An arginine surrounded by aromatic and leucine side chains marked this site on a phosphoesterase from Lactobacillales. The binder was a 120-residue nanobody, numbered here sequentially rather than by an antibody scheme. All structures and binding effects were computed and would need confirming at the bench.

Target sequence: MFVVMSDSHYDRDVVQSIKSKYLNEATAIFHCGDSELPSSDEIWQGITVVAGNCDYDSGYHDFLTQEVEGKKVLITHGHLFYVGLGLDRYSYFAEEKNADIALFGHIHQPVAQKINNILYVNPGSVAQPRGKYDIKMYAIIEIEGEEFKVSYRNLQHEPIPELQFRL

Starting nanobody: QLQLVESGGGLVQPGGSLRLSCEASGFKDGLKEMGWYRQAPGKQRELVAYIVGEIFDLYADSVKGRFTISRDNAKNTVYLQMNSLRPEDTAIYYCAKDELTSSWDDYTYWGKGTPVTVSS

Modelled complex:
Amino acid sequence: MFVVMSDSHYDRDVVQSIKSKYLNEATAIFHCGDSELPSSDEIWQGITVVAGNCDYDSGYHDFLTQEVEGKKVLITHGHLFYVGLGLDRYSYFAEEKNADIALFGHIHQPVAQKINNILYVNPGSVAQPRGKYDIKMYAIIEIEGEEFKVSYRNLQHEPIPELQFRL
Amino acid sequence: QLQLVESGGGLVQPGGSLRLSCEASGFKDGLKEMGWYRQAPGKQRELVAYIVGEIFDLYADSVKGRFTISRDNAKNTVYLQMNSLRPEDTAIYYCAKDELTSSWDDYTYWGKGTPVTVSS
């Protein structure tokens, strides 16, 4: 299973809590940027992290790809692709990279949808949620045969019942 | 202030070429996170080509190998070279630039458009 969080905005404790919960259980842990922590922070050991628009540290990458459980995972914050205005820019990039899963942040809202056989996931924000669900959250992705199961949890690590998807 | 001005549209036969220009003025971050959209009659506006920072140029599948986006920072201008034009490329072509507003919202600035007609 993959754990995906984003937009923690200086809240190192929440990143540590999620890391500690899943470190021995997850096959990968991702942070989609806007952590506002140094790229050299020990917290990033065992976490794949990228720069957001609020991260000025040149030690971060703008995007990364990683193969996990036989899937190619693309991760970026999304600000360079202006994901707040739709996924058309990011989807062209994800297709060019031959991604199976494309992770992003920036908008602080949960997204789980499949476009042209690529799974797009935004985990929301662990610090500053926006939009319909005013809940600090992160996402879990599980591969079940040809399907993906995407579920969201609050900071007490409890499932959010209305945010469960099979895609 | 902030302005995008397209030029270079016109009438061309199938198989022909056109080069569109977009002169950008007033933007502080330079010629990035911008590109070209098109809207054919009765259709939704679609992304054609786009510049992502200093990293990558994106293209719609329908134009890959035929269209090339480029920039000239000295002239503050972005170009779309359109080769091997087809009747389905007929549209109004818009220059667009994305910005993060002072209130941290994503926003698109649009040019007025330049029409392109591909017909025999």

## Mutant 1: T108Q

The model's output for T108Q was improved binding. In CDR3, T108 had only grazed target L85 and R89, whereas the longer glutamine packed against L85. That extra reach plausibly helped, although contacts elsewhere also shifted. This became the running best.

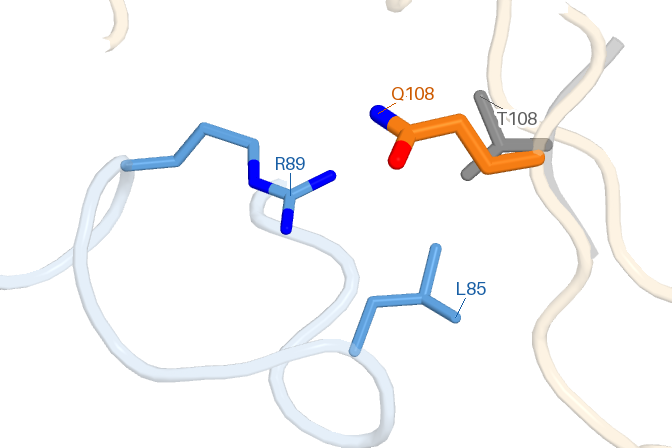
T108Q beside target L85 and R89, with the old side chain gray, the new one orange and target residues blue. In every panel, a dashed line is a polar contact in that particular model; a bond that most other predictions lack is treated as absent in the text.

## Mutant 2: D98N

When it came to D98N, predicted binding got worse. Asparagine kept this CDR3 position against target Y82 and L85 but lost the salt bridge to R89, probably giving up an attraction for nothing in return. D98 stayed.

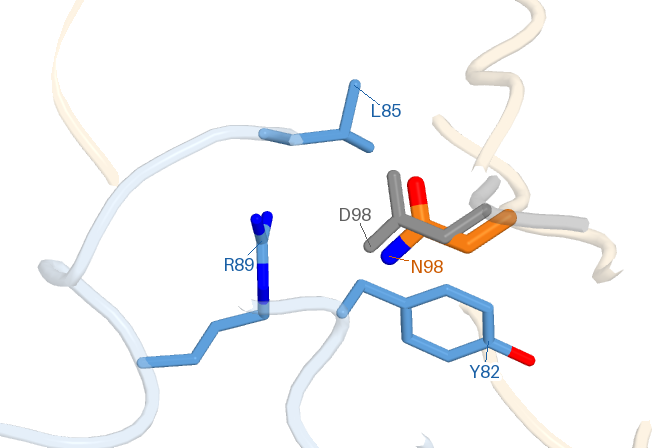
D98N with target Y82, L85 and R89.

## Mutant 3: F56V and L58D

Had F56V and L58D been adopted, the predicted hold on the target would have been far weaker. Both original CDR2 residues had covered target F81 and F93, with L58 also reaching R89 and Y92. No reliable pose emerged, perhaps because a smaller side chain and a charge suited this aromatic patch poorly.

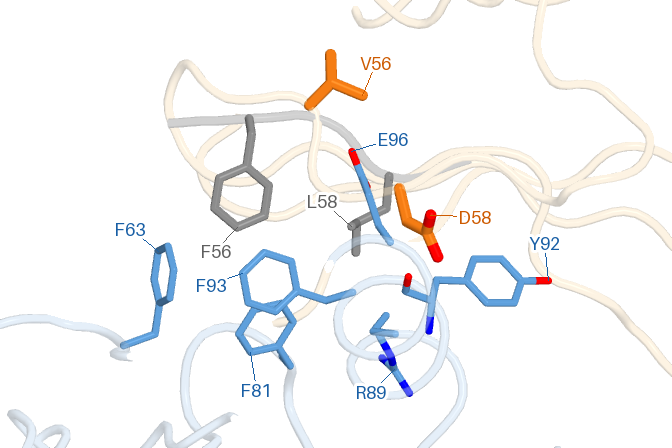
F56V and L58D overlaid on the earlier pose, near target F81, Y92 and F93.

## Mutant 4: Y107K

Between the running best and Y107K, neither was the clearly better predicted binder. Tyrosine and lysine alike only brushed target L85, suggesting a peripheral CDR3 position. Y107 stayed.

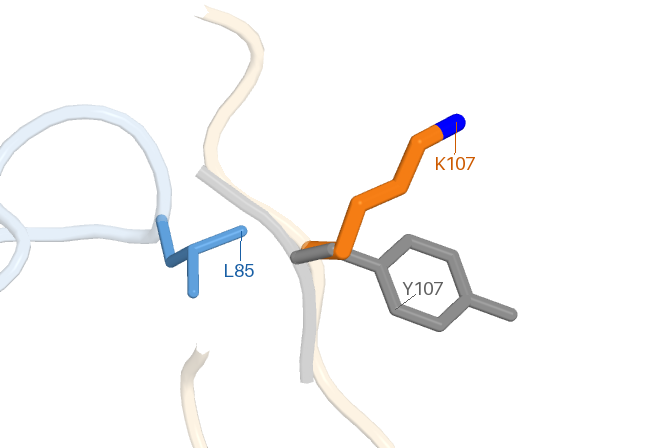
Y107K beside target L85.

## Mutant 5: D98L and W104G

The predicted verdict on D98L with W104G was improved binding. Leucine gave up the salt bridge to target R89, but kept packing against Y82 and added a backbone hydrogen bond to it. Binder Y37 and Y50 gained hydrogen bonds to target R89 and the L80 backbone, respectively, which may have compensated. Glycine removed a barely engaged CDR3 tryptophan. Both changes were carried forward, their shares unresolved.

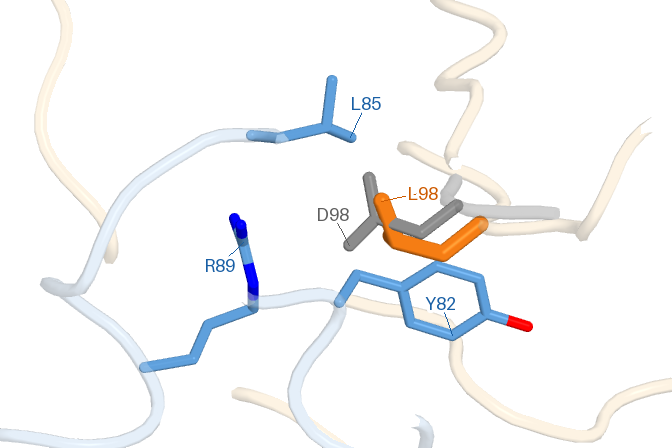
D98L with target Y82, L85 and R89.

## Mutant 6: F56I and L58K

Computed binding for F56I with L58K was far weaker. The original pair had rested on target F81 and F93, and the mutant could not be placed reliably. Losing a ring and putting a charge against phenylalanines were both plausible costs.

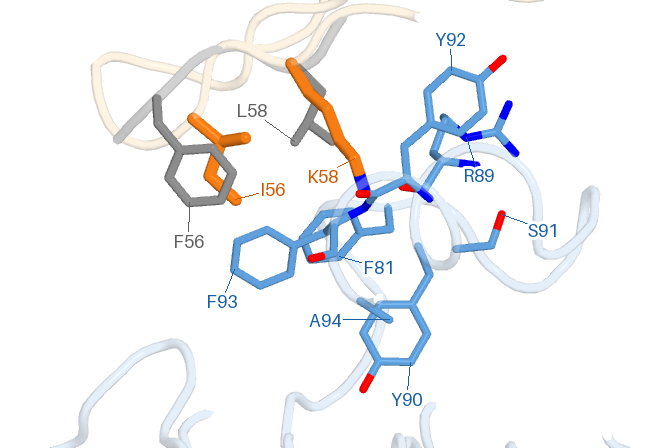
F56I and L58K overlaid on the earlier pose, near target F81, R89 and F93.

## Mutant 7: F56V and L58Y

For F56V with L58Y, the model returned greatly impaired binding. No dependable pose replaced the old packing on target F81 and F93. Apparently a ring at binder position 58 could not stand in for one at 56.

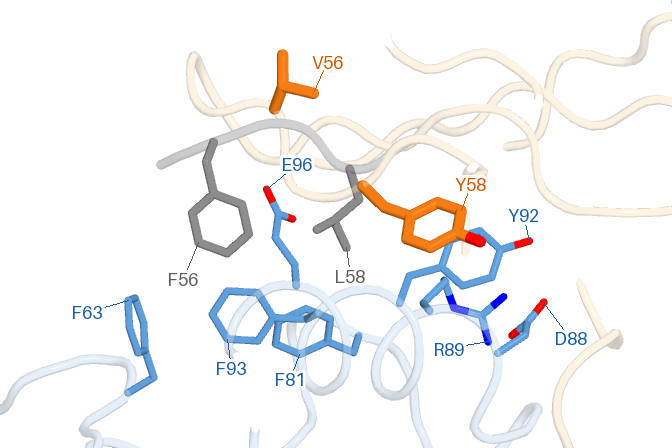
F56V and L58Y overlaid on the earlier pose, near target F81, Y92 and F93.

## Mutant 8: V52W and D106I

With V52W and D106I, predicted binding got far worse. V52 in CDR2 had touched target L80 and F81, while D106 in CDR3 had hydrogen-bonded to target H106 and the G84 backbone. Tryptophan may have crowded its site, and an isoleucine side chain could not make those bonds, but no trustworthy structure showed what happened.

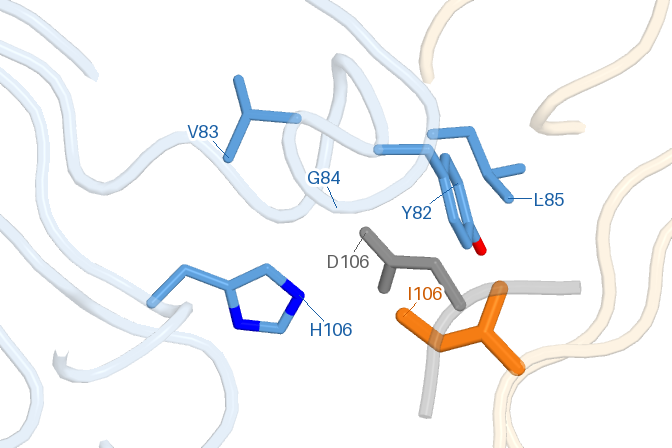
D106I overlaid on the earlier pose, near target Y82, G84 and H106.

## Mutant 9: G104W and Y107K

Had G104W and Y107K been adopted, the modelled grip would have been about equally tight. The restored tryptophan leaned on target R130, where glycine had lacked a steady partner, and lysine skimmed target L85 as tyrosine had. An added contact brought no evident benefit.

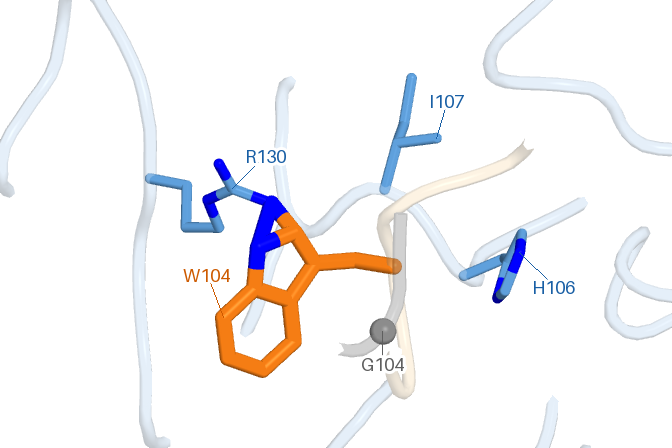
G104W with target H106, I107 and R130.

## Mutant 10: E33Y and G104W

Of the running best and the E33Y, G104W mutant, the better predicted binder was the mutant. In CDR1, glutamate had packed against target Y82, whereas tyrosine covered both L80 and Y82, a plausible match for that largely nonpolar surface. Binder W104 now met target C54. Mutant 9 hinted that the tryptophan added little, but E33Y was never tested alone. Both were carried forward.

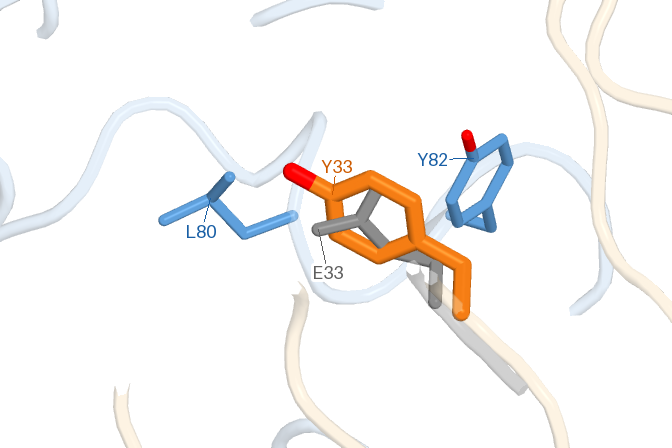
E33Y with target L80 and Y82.

## Mutant 11: L58W and D105W

The computed verdict on L58W with D105W was much worse binding. Binder L58 had fitted among target F81, Y92 and F93, while D105 had no steady contact. Too much bulk at 58 was a reasonable suspicion, though the model settled on no pose.

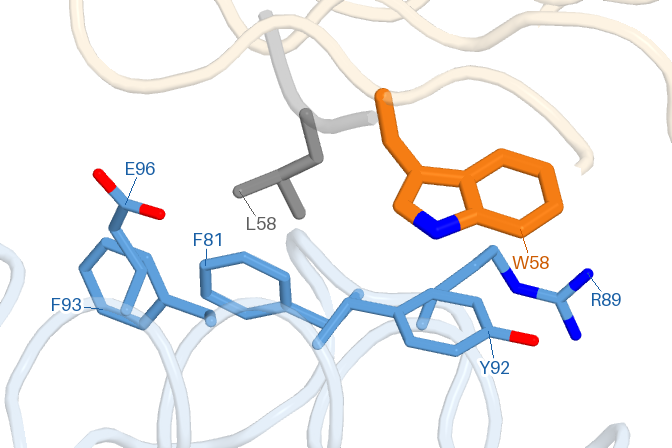
L58W overlaid on the earlier pose, near target F81, Y92 and F93.

## Mutant 12: L100E and W104G

Computed binding for L100E with W104G was essentially unaltered. Binder position 100 only grazed the target with either side chain, and glycine lost the packing on target C54. Binder D106 also lost its bonds to the target backbone, so the contacts did not readily explain the tie. Neither change was kept.

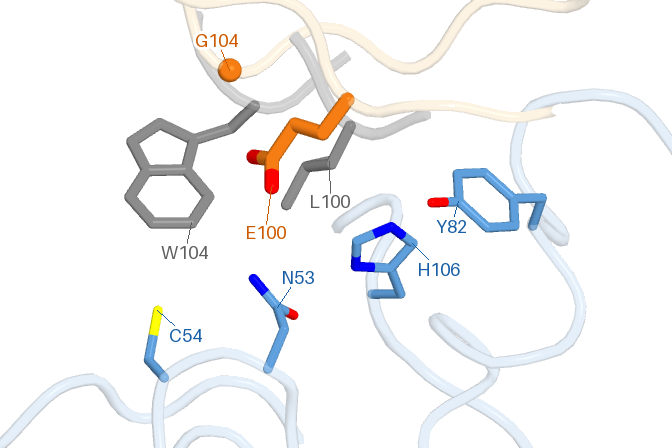
L100E and W104G with target N53, C54, Y82 and H106.

## Mutant 13: Y33F and F56A

The model reported severely impaired binding for Y33F with F56A. Phenylalanine still covered target L80 and Y82, while alanine kept target F93 but lost F81. Binder I55 picked up nearby contacts, apparently without compensating. The missing ring, the missing hydroxyl or both could have been responsible.

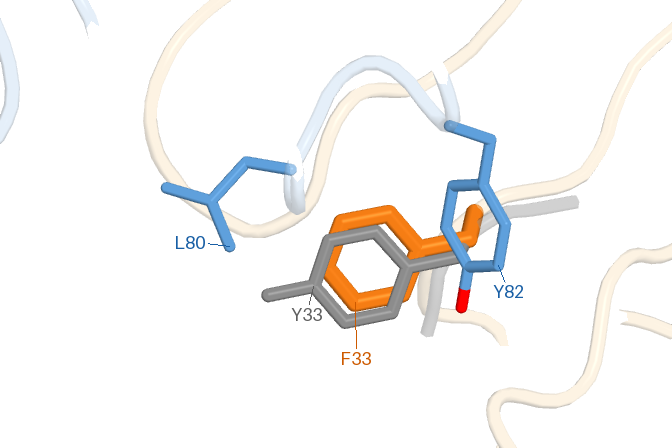
Y33F with target L80 and Y82.

## Mutant 14: L58I and W104G

As for L58I with W104G, predicted binding got far worse. Isoleucine kept target Y92 and gained R89, but let go of F81 and F93. Since W104G had been tolerated in other pairings, the likelier cause was isoleucine's branching close to the backbone, which may have spoiled the fit.

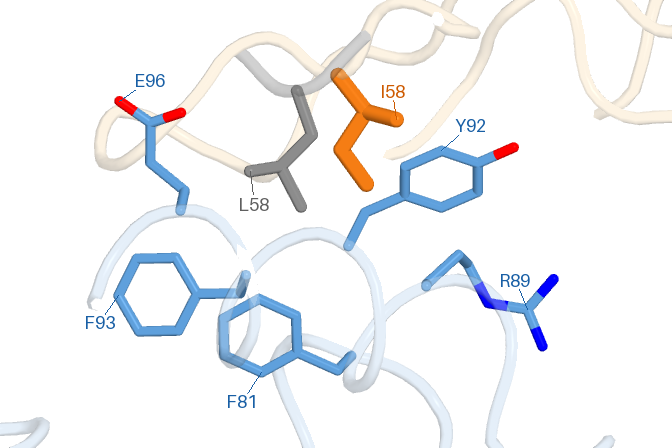
L58I with target F81, R89, Y92 and F93.

## Mutant 15: D106S

Had D106S been adopted, the predicted hold would have been far weaker. Aspartate had hydrogen-bonded to target H106 and the backbone of V83 and G84, and the mutant had no convincing pose. Backbone amides make good partners for a carboxylate, so serine probably lacked the necessary reach or charge.

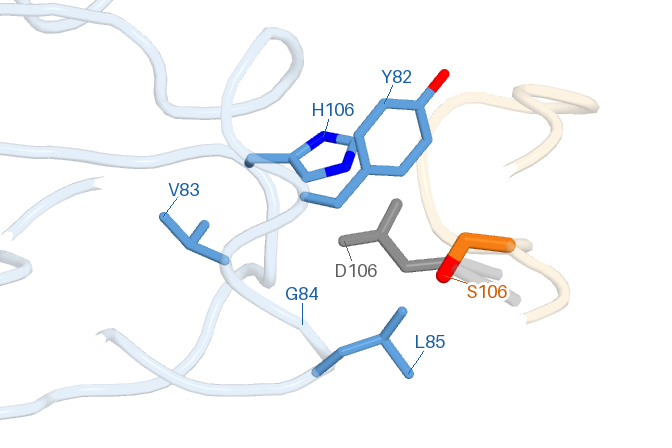
D106S overlaid on the earlier pose, near target V83, G84 and H106.

## Mutant 16: Y33F and Q108T

Between the running best and Y33F with Q108T, the prediction favored the running best by far. Binder position 33 still covered target L80 and Y82, and 108 remained marginal. Binder L47 and D106 lost hydrogen bonds to target Y92 and V83, respectively, but the contacts hardly explained so large a drop.

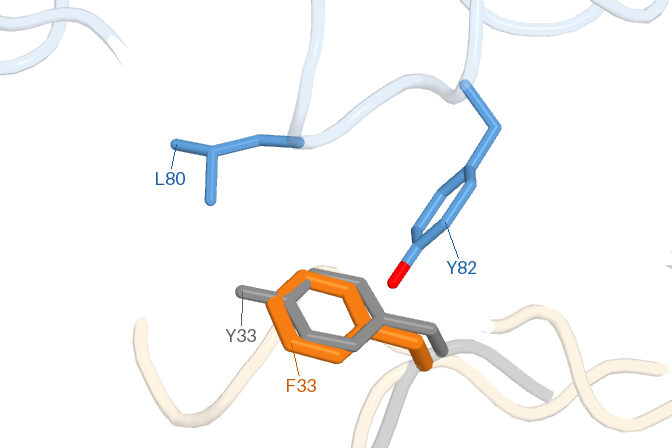
Y33F beside target L80 and Y82.

## Mutant 17: V52M and L98V

The predicted verdict on V52M with L98V was sharply worsened binding. Methionine added target L80 to the existing F81 contact, and valine stayed on target Y82. However, binder L58 left target F81, and binder Y50 and D106 each lost a bond to the target backbone, suggesting that the new shapes disturbed their neighbors.

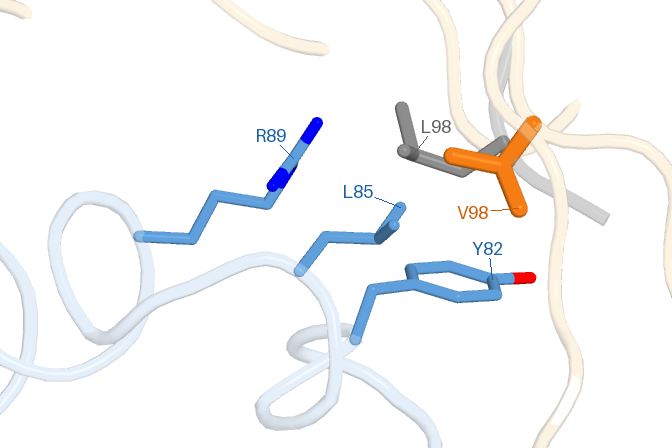
L98V with target Y82, L85 and R89.

## Mutant 18: Y50Q and D106I

Computed binding for Y50Q with D106I was far weaker. Y50 in CDR2 had lain against target R89 and bonded to the L80 backbone. No reliable pose remained, and given mutant 15, losing the binder's aspartate might have been enough.

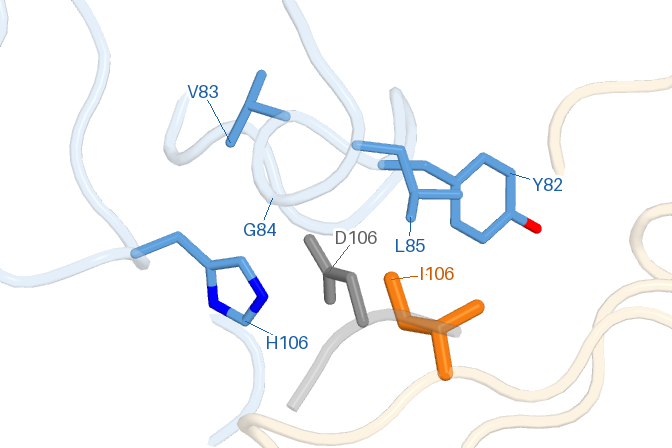
D106I with target V83, G84 and H106.

## What the predictions favored

The overall best was mutant 10, carrying E33Y, D98L and T108Q, with W104 restored. It was predicted to bind far better than the start, with a confidently modelled interface.

Final nanobody: QLQLVESGGGLVQPGGSLRLSCEASGFKDGLKYMGWYRQAPGKQRELVAYIVGEIFDLYADSVKGRFTISRDNAKNTVYLQMNSLRPEDTAIYYCAKLELTSSWDDYQYWGKGTPVTVSS

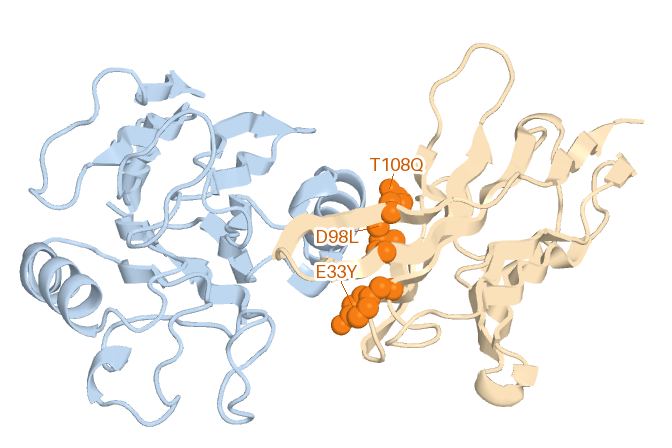
The final complex, with the target pale blue, the binder pale orange and side chains differing from the start as orange spheres.

The predictions favored closely fitted hydrophobic residues, F56 and L58, over the target's F81, Y92 and F93 patch. Every mutant altering either fared far worse, though all were double changes. The cleanest evidence supported aspartate at binder position 106, facing target H106 and the V83 and G84 backbone.

Around target L80 and Y82, the preferred design had Y33 and L98, with V52 nearby on target F81. Binder Y37, L47 and Y50 surrounded target R89, and glutamine beat threonine at 108. Binder positions 100, 104 and 107 looked tolerant. The changes to avoid, on these predictions, were removing the carboxylate at 106, shrinking 56, and altering the charge, bulk or branching at 58, with caution also over dropping the hydroxyl at 33.